# Substitutions in a minibinder against a LysR substrate-binding domain

The target is a LysR substrate-binding domain-containing protein from Bacillales.

Target sequence: MRIHTGTTKSSLNSLFDGIIDVCVIPFKPQHPDLISIKLFEENFLLIGCPSSFTETTQALALDQFDKSSFLHIPWETPFMEWFKNEIGFTFFPSIEVDDTTIYMKLLLEQKMMGFLPEIVARPYIETNKLRSIKFISSTPIPKRSVYLVYNKKICNSRSFQALSSLIL

Starting binder sequence: MIEKWKELIKKALEALGVDYEELDIEYIEELGNDRLLFYLSVKKKNGKEVKFEAIVNLSDFFGEVEIRFN

Folding the sequences together gives this model.
Amino acid sequence: MRIHTGTTKSSLNSLFDGIIDVCVIPFKPQHPDLISIKLFEENFLLIGCPSSFTETTQALALDQFDKSSFLHIPWETPFMEWFKNEIGFTFFPSIEVDDTTIYMKLLLEQKMMGFLPEIVARPYIETNKLRSIKFISSTPIPKRSVYLVYNKKICNSRSFQALSSLIL
Amino acid sequence: MIEKWKELIKKALEALGVDYEELDIEYIEELGNDRLLFYLSVKKKNGKEVKFEAIVNLSDFFGEVEIRFN
């Protein structure tokens, strides 16, 4: 079952329309008019409900977990390429969603596990609503990269004049 | 939670080459649809103060921020 509620491209459209001057997004856009600057990288964590997942000294491979307990959200590449390589063709999560609000509700309420960026997971871990789950993988899980993006063709706009005054 | 967004905006200003001394969140407005509008001011090291706005999308993978300089 797949649940779809919208798109993640609205910030780029706003950038091209001149509604915003700069955006911060978790992928590098492929457009010749856009300047992208990597701000930082963050880890992905596998997380689940503390009552359903106990701390262990021995981690499991991803395909050794109960796939009916696995909630999937298609995070941006390189995560998706890594994930498909690690779980193989025969492992299919019970539920796939593309909305983080729905994903978080299911993760908290349905005793499932799933991957989250660390910045998203940390408040829930700190309040004991979620717990990090150890796992084994054949290759390291790739980090999530966050980019600053702006349109290089704004040099004669009011947006560029405002941005230039901040720099100078 | 708010501190993580402030830190993200700081990183954005630094990547743009803004030489600032202080960044303040003056007000936060709820826009609906899991969006917050931040009213910000930055005090540059040269003494100038510039005001700007950022929209934070809480539901769209928690990594998206939109900034407008006015």

All structures and binding effects described here are computed predictions, and none is an experimental measurement.

## The first helix and the paired strand

The binder is altered by A12->L, K44->D, S59->N and I67->F, and its predicted grip on the target loosens sharply. The variant has no reliable bound arrangement. In the starting binder, I67 pairs its backbone with target D21 and V22, while K44 hydrogen-bonds to the backbone of target S165 and L166. A bulky ring may disturb that pairing, and aspartate cannot replace lysine as a donor, but neither effect is isolated.

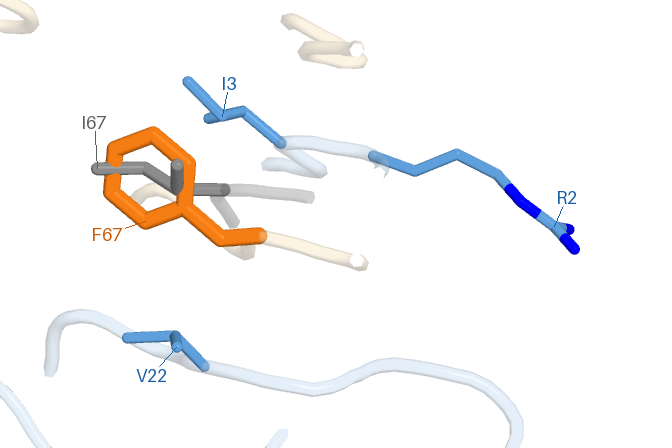
I67->F near target R2, I3 and V22, with the old side chain gray, the new one orange and target residues blue. Only one of the repeated predictions is pictured each time, with dashes for its possible hydrogen bonds; only those that persist from model to model count as bonds in the text.

For the starting binder, combining K4->M, L8->I, V50->E and E66->Q helps predicted binding. In the first helix, M4 reaches target V120 as well as I119, a nonpolar patch that plausibly suits methionine better than lysine. I8, E50 and Q66 keep their predecessors' contacts, and R68 gains a hydrogen bond to the backbone of target I19. The substitutions are carried forward together as the parent sequence.

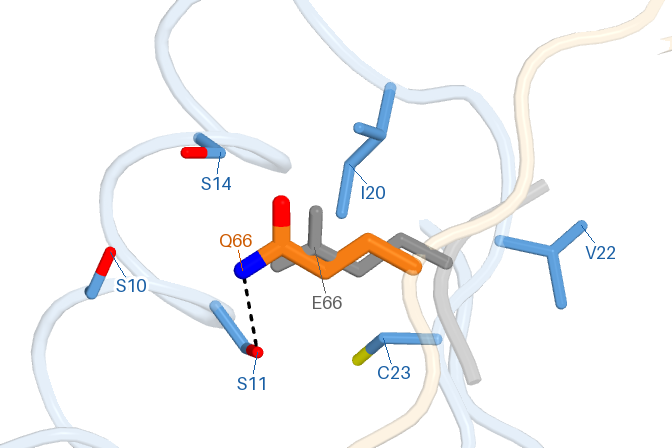
E66->Q beside target S10, S11, I20 and V22.

Compared with the parent sequence, the design with M4->V, L13->M, V65->F and F69->Y is predicted to bind more weakly. The binder shifts, and position 65, in its fourth strand, pairs with target D21 and V22 instead of V24. Y69 lacks the contacts of F69 with target L163 and L166, and the shorter V4 no longer reaches target V120. The larger residues at 65 and 69 may not fit the original strand register.

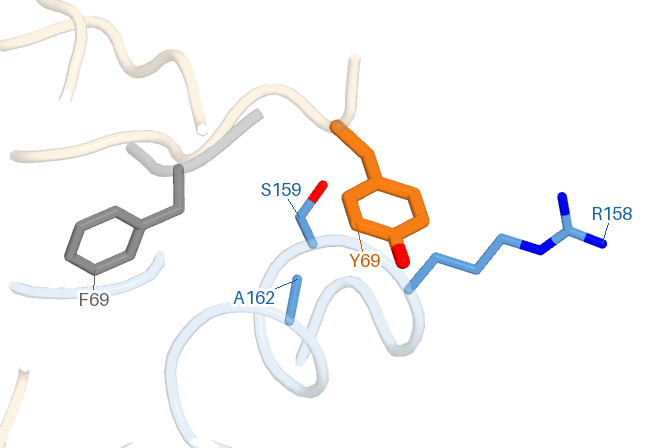
F69->Y near target R158, S159 and A162, with the old binder overlaid on the new pose.

Introduced into the parent sequence, F61->I and R68->K impair modelled binding. The loop residue F61 lies against target W75, T100, M104, L116 and V120, whereas I61 only grazes the surface in a shifted complex. K68 forms a salt bridge with target D21, which apparently does not make up for the lost packing.

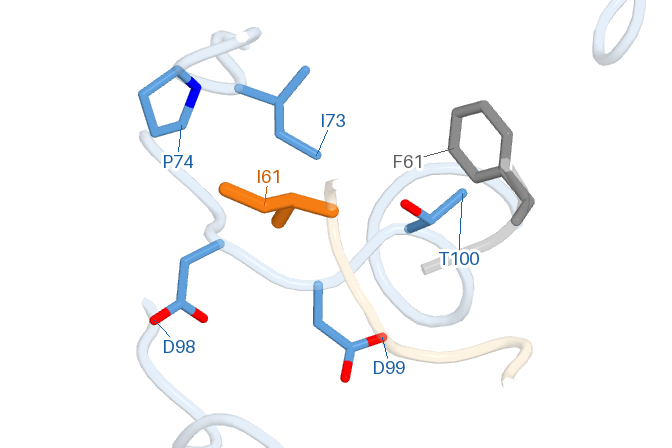
F61->I near target I73, P74 and T100, with the old binder overlaid on the new pose.

When G63->I is modelled, the complex is stabilized. Glycine at this position in the fourth strand makes only glancing contact, while isoleucine rests against target V146 and probably fills vacant nonpolar space. Elsewhere, I8 gains target I119 and D34 hydrogen-bonds to target T101, although L16 leaves target Y150. This substitution joins the parent sequence.

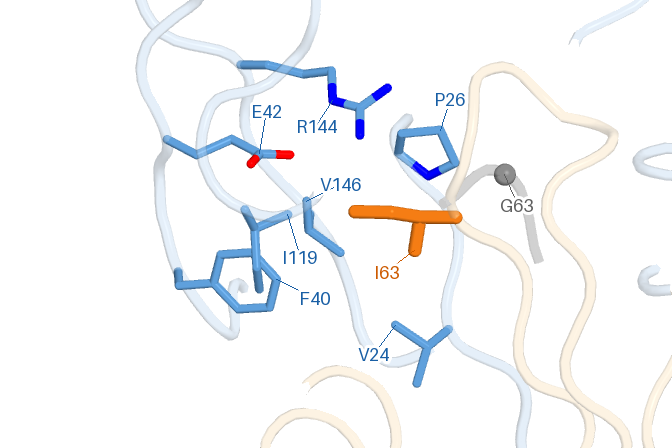
G63->I among target V24, P26, F40 and V146.

The combination of V42->M, N57->Q, Q66->L and N70->L is computed to be unfavorable for binding. L66 still touches target S11 and I20 but cannot reproduce glutamine's hydrogen bond to the serine. The other substituted positions have little contact before or after. Hydrogen bonds to target S165 and L168 also disappear, so lost polar contacts are a plausible cause.

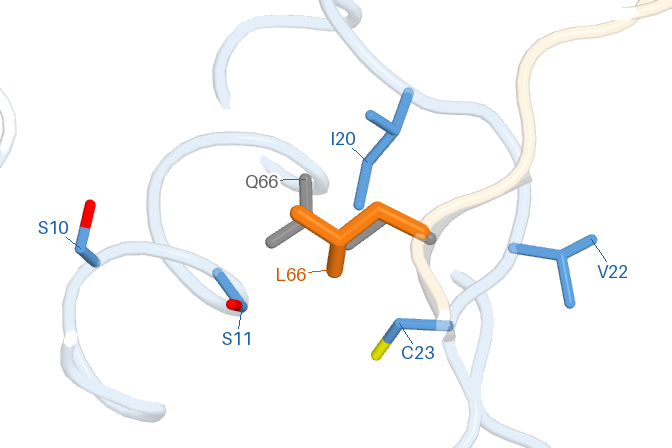
Q66->L beside target S10, S11 and I20.

The parent sequence is altered by V65->I, and its predicted grip stays about as it was. Both residues pair with the backbone of target V24 and pack against it, as expected of similar beta-branched side chains in a strand. The extra carbon finds no new partner, and V65 is retained.

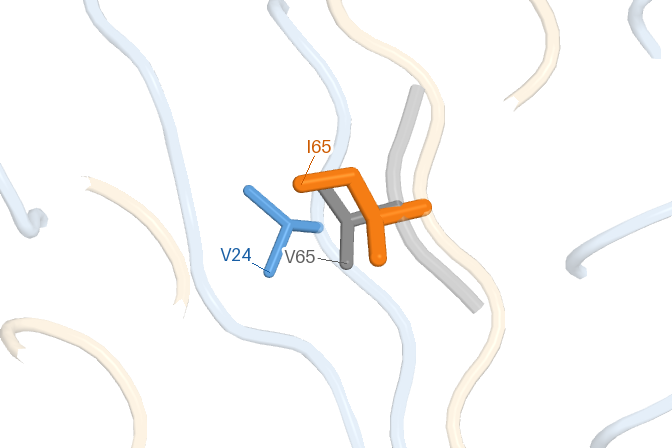
V65->I against target V24.

## The loops and neighboring contacts

For this binder, I8->Y with F62->Y greatly hinders predicted binding. The loop residue F62 occupies a largely hydrophobic pocket formed by target W75, T100, Y103, M104, L116 and V120. Y62 instead lies against target P26 and F27, suggesting that the pocket accommodates a hydroxyl poorly. Y8 also loses contact with target V24 and may share responsibility.

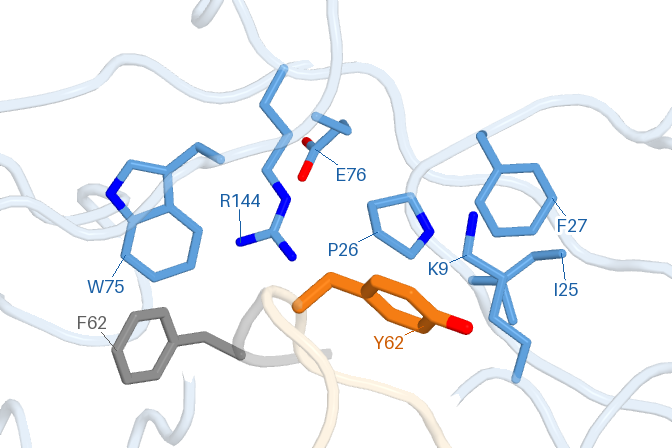
F62->Y near target P26, F27 and W75, with the old binder overlaid on the new pose.

Against the parent sequence, the K11->I design is expected to bind more weakly. This helix position keeps its contact with target F40 and adds target L39, so local packing does not explain the result. Farther away, N46 and E50 lose their hydrogen bonds to target L168 and S165.

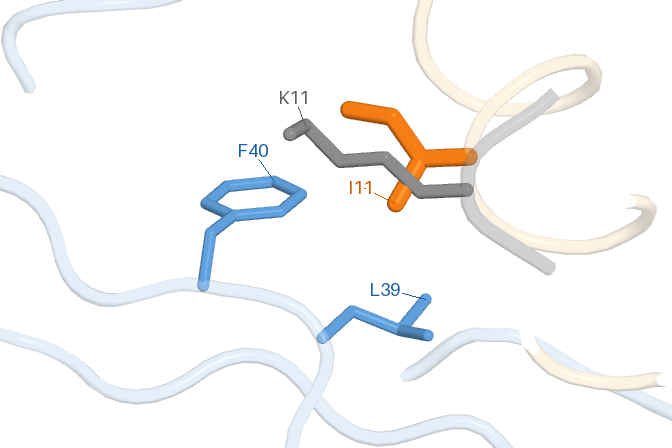
K11->I beside target L39 and F40.

When introduced together, V18->I, N46->W, L58->Q and R68->Y impair predicted binding. W46 and Y68 give up hydrogen bonds to the backbone of target L168 and I19, respectively, perhaps because their rings cannot place a donor as asparagine and arginine do. Position 18 trades target L166 for target F160, L163 and S164. Q58 preserves the backbone hydrogen bond to target T100.

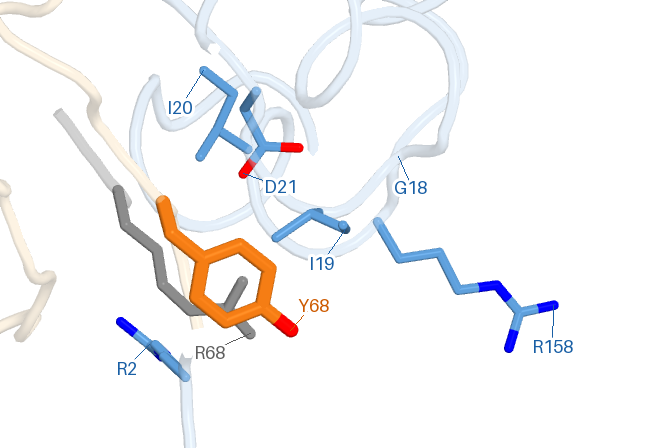
R68->Y near target I19, I20, D21 and R158.

Modelling M1->Q, K48->R, L58->F and D60->N destabilizes the complex. D60 hydrogen-bonds to target T8, whereas neutral N60 merely brushes it, and Q1 loses methionine's packing against target Y124. R48 and F58 offer little in return, and the backbone hydrogen bond to target T100 passes from binder position 58 to S59. The losses at positions 1 and 60 are plausible causes.

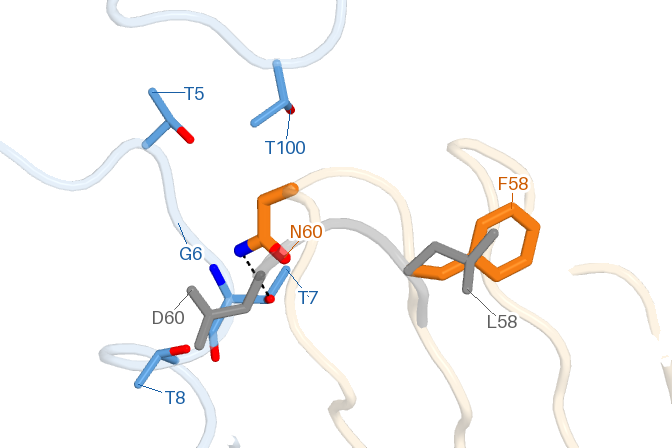
D60->N and L58->F near target T7, T8 and T100, with the old binder overlaid on the new pose.

The pairing of M1->S with R68->K is predicted to be unfavorable for binding. K68 again forms a salt bridge with target D21 and avoids arginine's close approach to the like-charged target R158. However, the small S1 loses target Y124, and K44 loses hydrogen bonds to target L166 and L168. The better charge match appears insufficient, although K68 is not tested alone.

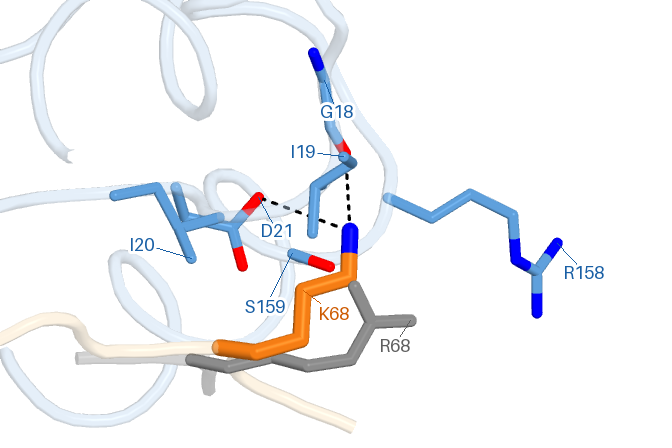
R68->K near target G18, I20, D21 and R158.

The binder is altered by K44->L and I67->H, which greatly loosens its predicted grip. No dependable placement on the target emerges. Leucine cannot supply lysine's hydrogen bonds to the backbone of target S165, L166 and L168, and histidine puts a polar ring into the paired strand. Either change could undermine docking.

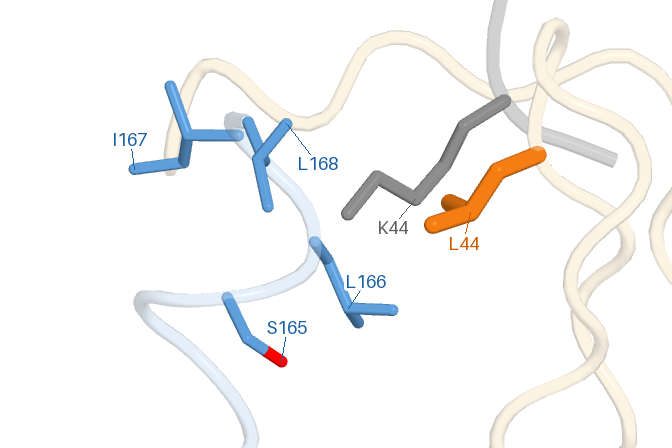
K44->L beside target S165, L166, I167 and L168.

For the parent sequence, L58->F with F61->Q helps modelled binding. Here F61 starts against target I73, P74 and W75, where backbone polar groups are within reach. Q61 keeps contact with target W75 and hydrogen-bonds to the backbone of target P74 and E76, which a phenyl ring cannot do. F58 now meets target V120, and E7 gains a salt bridge with target R122. F58 had no stable contact in its earlier appearance, so its value may depend on its neighbors. Both substitutions enter the parent sequence.

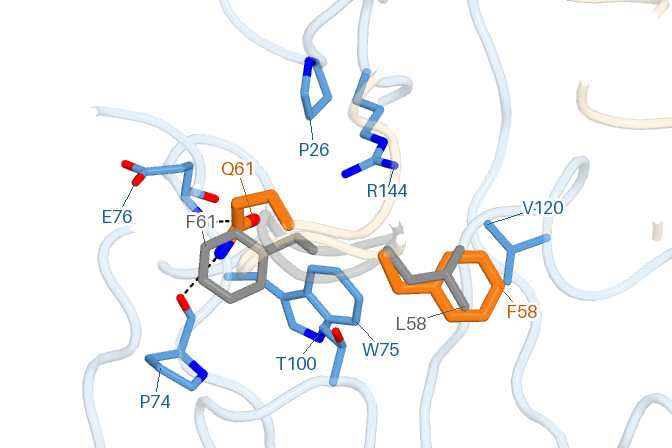
F61->Q and L58->F with target P74, W75, E76 and V120.

## The interface rim and hydrophobic contacts

Relative to the updated parent sequence, the design with L16->M, D34->K, K44->D and E64->K is predicted to bind far more weakly. D44 loses the hydrogen bonds to the backbone of target S165 and L166, and its negative charge probably suits the carbonyls at this helix end poorly. K34 touches target T101 without aspartate's hydrogen bond. M16 keeps leucine's contacts and K64 still bonds to target S11, making those changes less obvious causes.

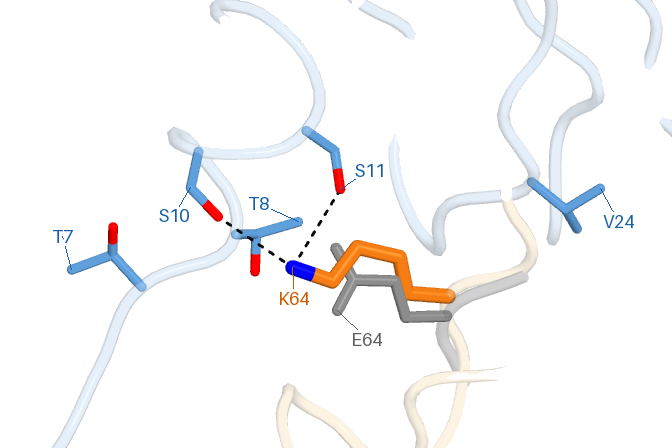
E64->K near target T7, S10 and S11.

Introducing L16->A and I67->T severely impairs predicted binding, leaving the binder's position uncertain. In the parent sequence, L16 and I67 both pack against target V22, and L16 also covers target L148. Alanine is much smaller than leucine, and threonine keeps isoleucine's branching but adds polarity, so the pair probably erodes a shared hydrophobic cluster.

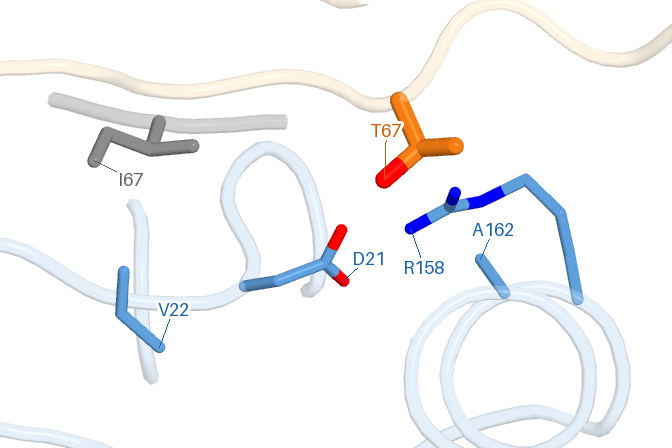
I67->T near target D21, V22 and A162, with the variant overlaid on the earlier design's pose.

When S59->K and F62->W are modelled, the complex is destabilized. W62 stays in the hydrophobic pocket but loses target I73 and P117, suggesting that the larger ring fits less well. K59 loses the backbone hydrogen bond to target T100, and the salt bridge between E7 and target R122 disappears. The two substitutions' effects cannot be separated.

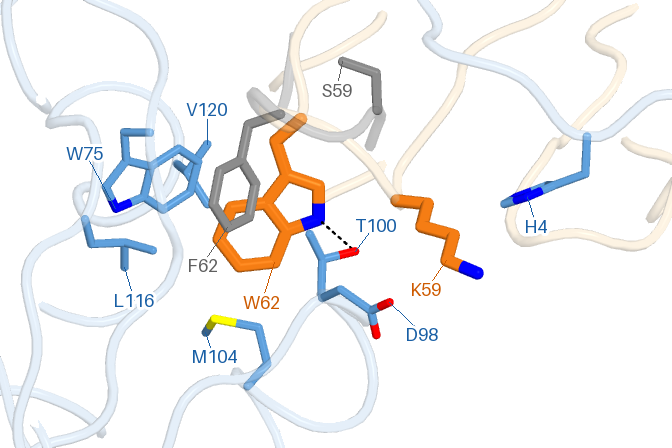
F62->W and S59->K with target W75, T100, M104 and L116.

The V42->L substitution is computed to be unfavorable for binding. Both side chains, in the binder's second strand, only skim target L166, so direct contact offers no explanation. E7, N46 and E50 lose their polar links to target R122, L168 and S165, possibly through altered packing within the binder.

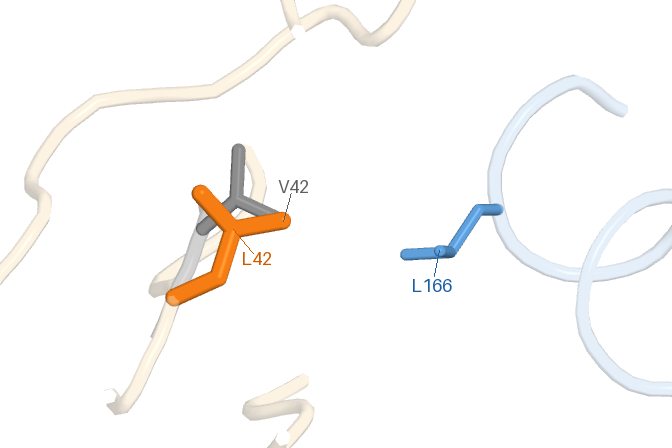
V42->L near target L166.

## The whole interface

The best design carries K4->M, L8->I, V50->E, L58->F, F61->Q, G63->I and E66->Q. It is predicted to bind far better than the starting binder, with a confidently modelled interface.

Best binder sequence: MIEMWKEIIKKALEALGVDYEELDIEYIEELGNDRLLFYLSVKKKNGKEEKFEAIVNFSDQFIEVQIRFN

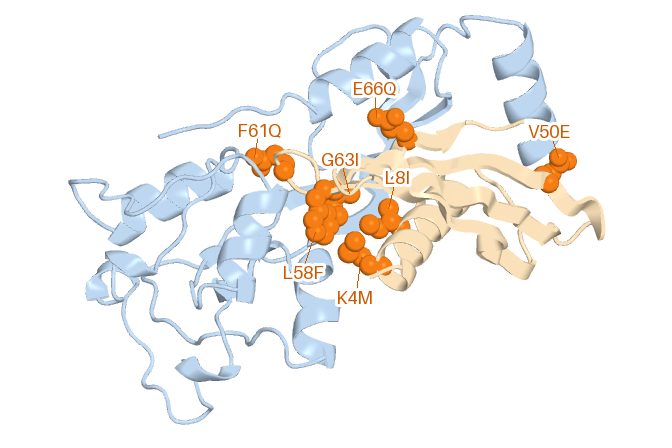
The final complex, with the target pale blue, the binder pale orange and side chains that differ from the start as orange spheres.

The predictions favor a binder strand that pairs with target D21, V22 and V24, using valine or isoleucine at 65 and isoleucine at 67. Every design that replaces I67 lacks a reliable pose, although each carries other substitutions. Around this strand, the favored side chains are nonpolar: F62 in the pocket lined by target W75, M104 and L116, F69 against target L163 and L166, and M4, I8 and L16 along the helix. Isoleucine in place of glycine at 63 is the only gain traced to a single substitution.

At the rim, the predictions favor polar side chains that reach the target backbone: K44 and N46 at its C-terminal end, R68 at target G18 and I19, and Q61, introduced with F58, at target P74 and E76. They disfavor K11->I and V42->L, so extra hydrophobicity is no general remedy. With less certainty, because the substitutions come in groups, they also argue against tyrosine or tryptophan at 62, aromatic or polar residues at 67, and removing the donor at 44.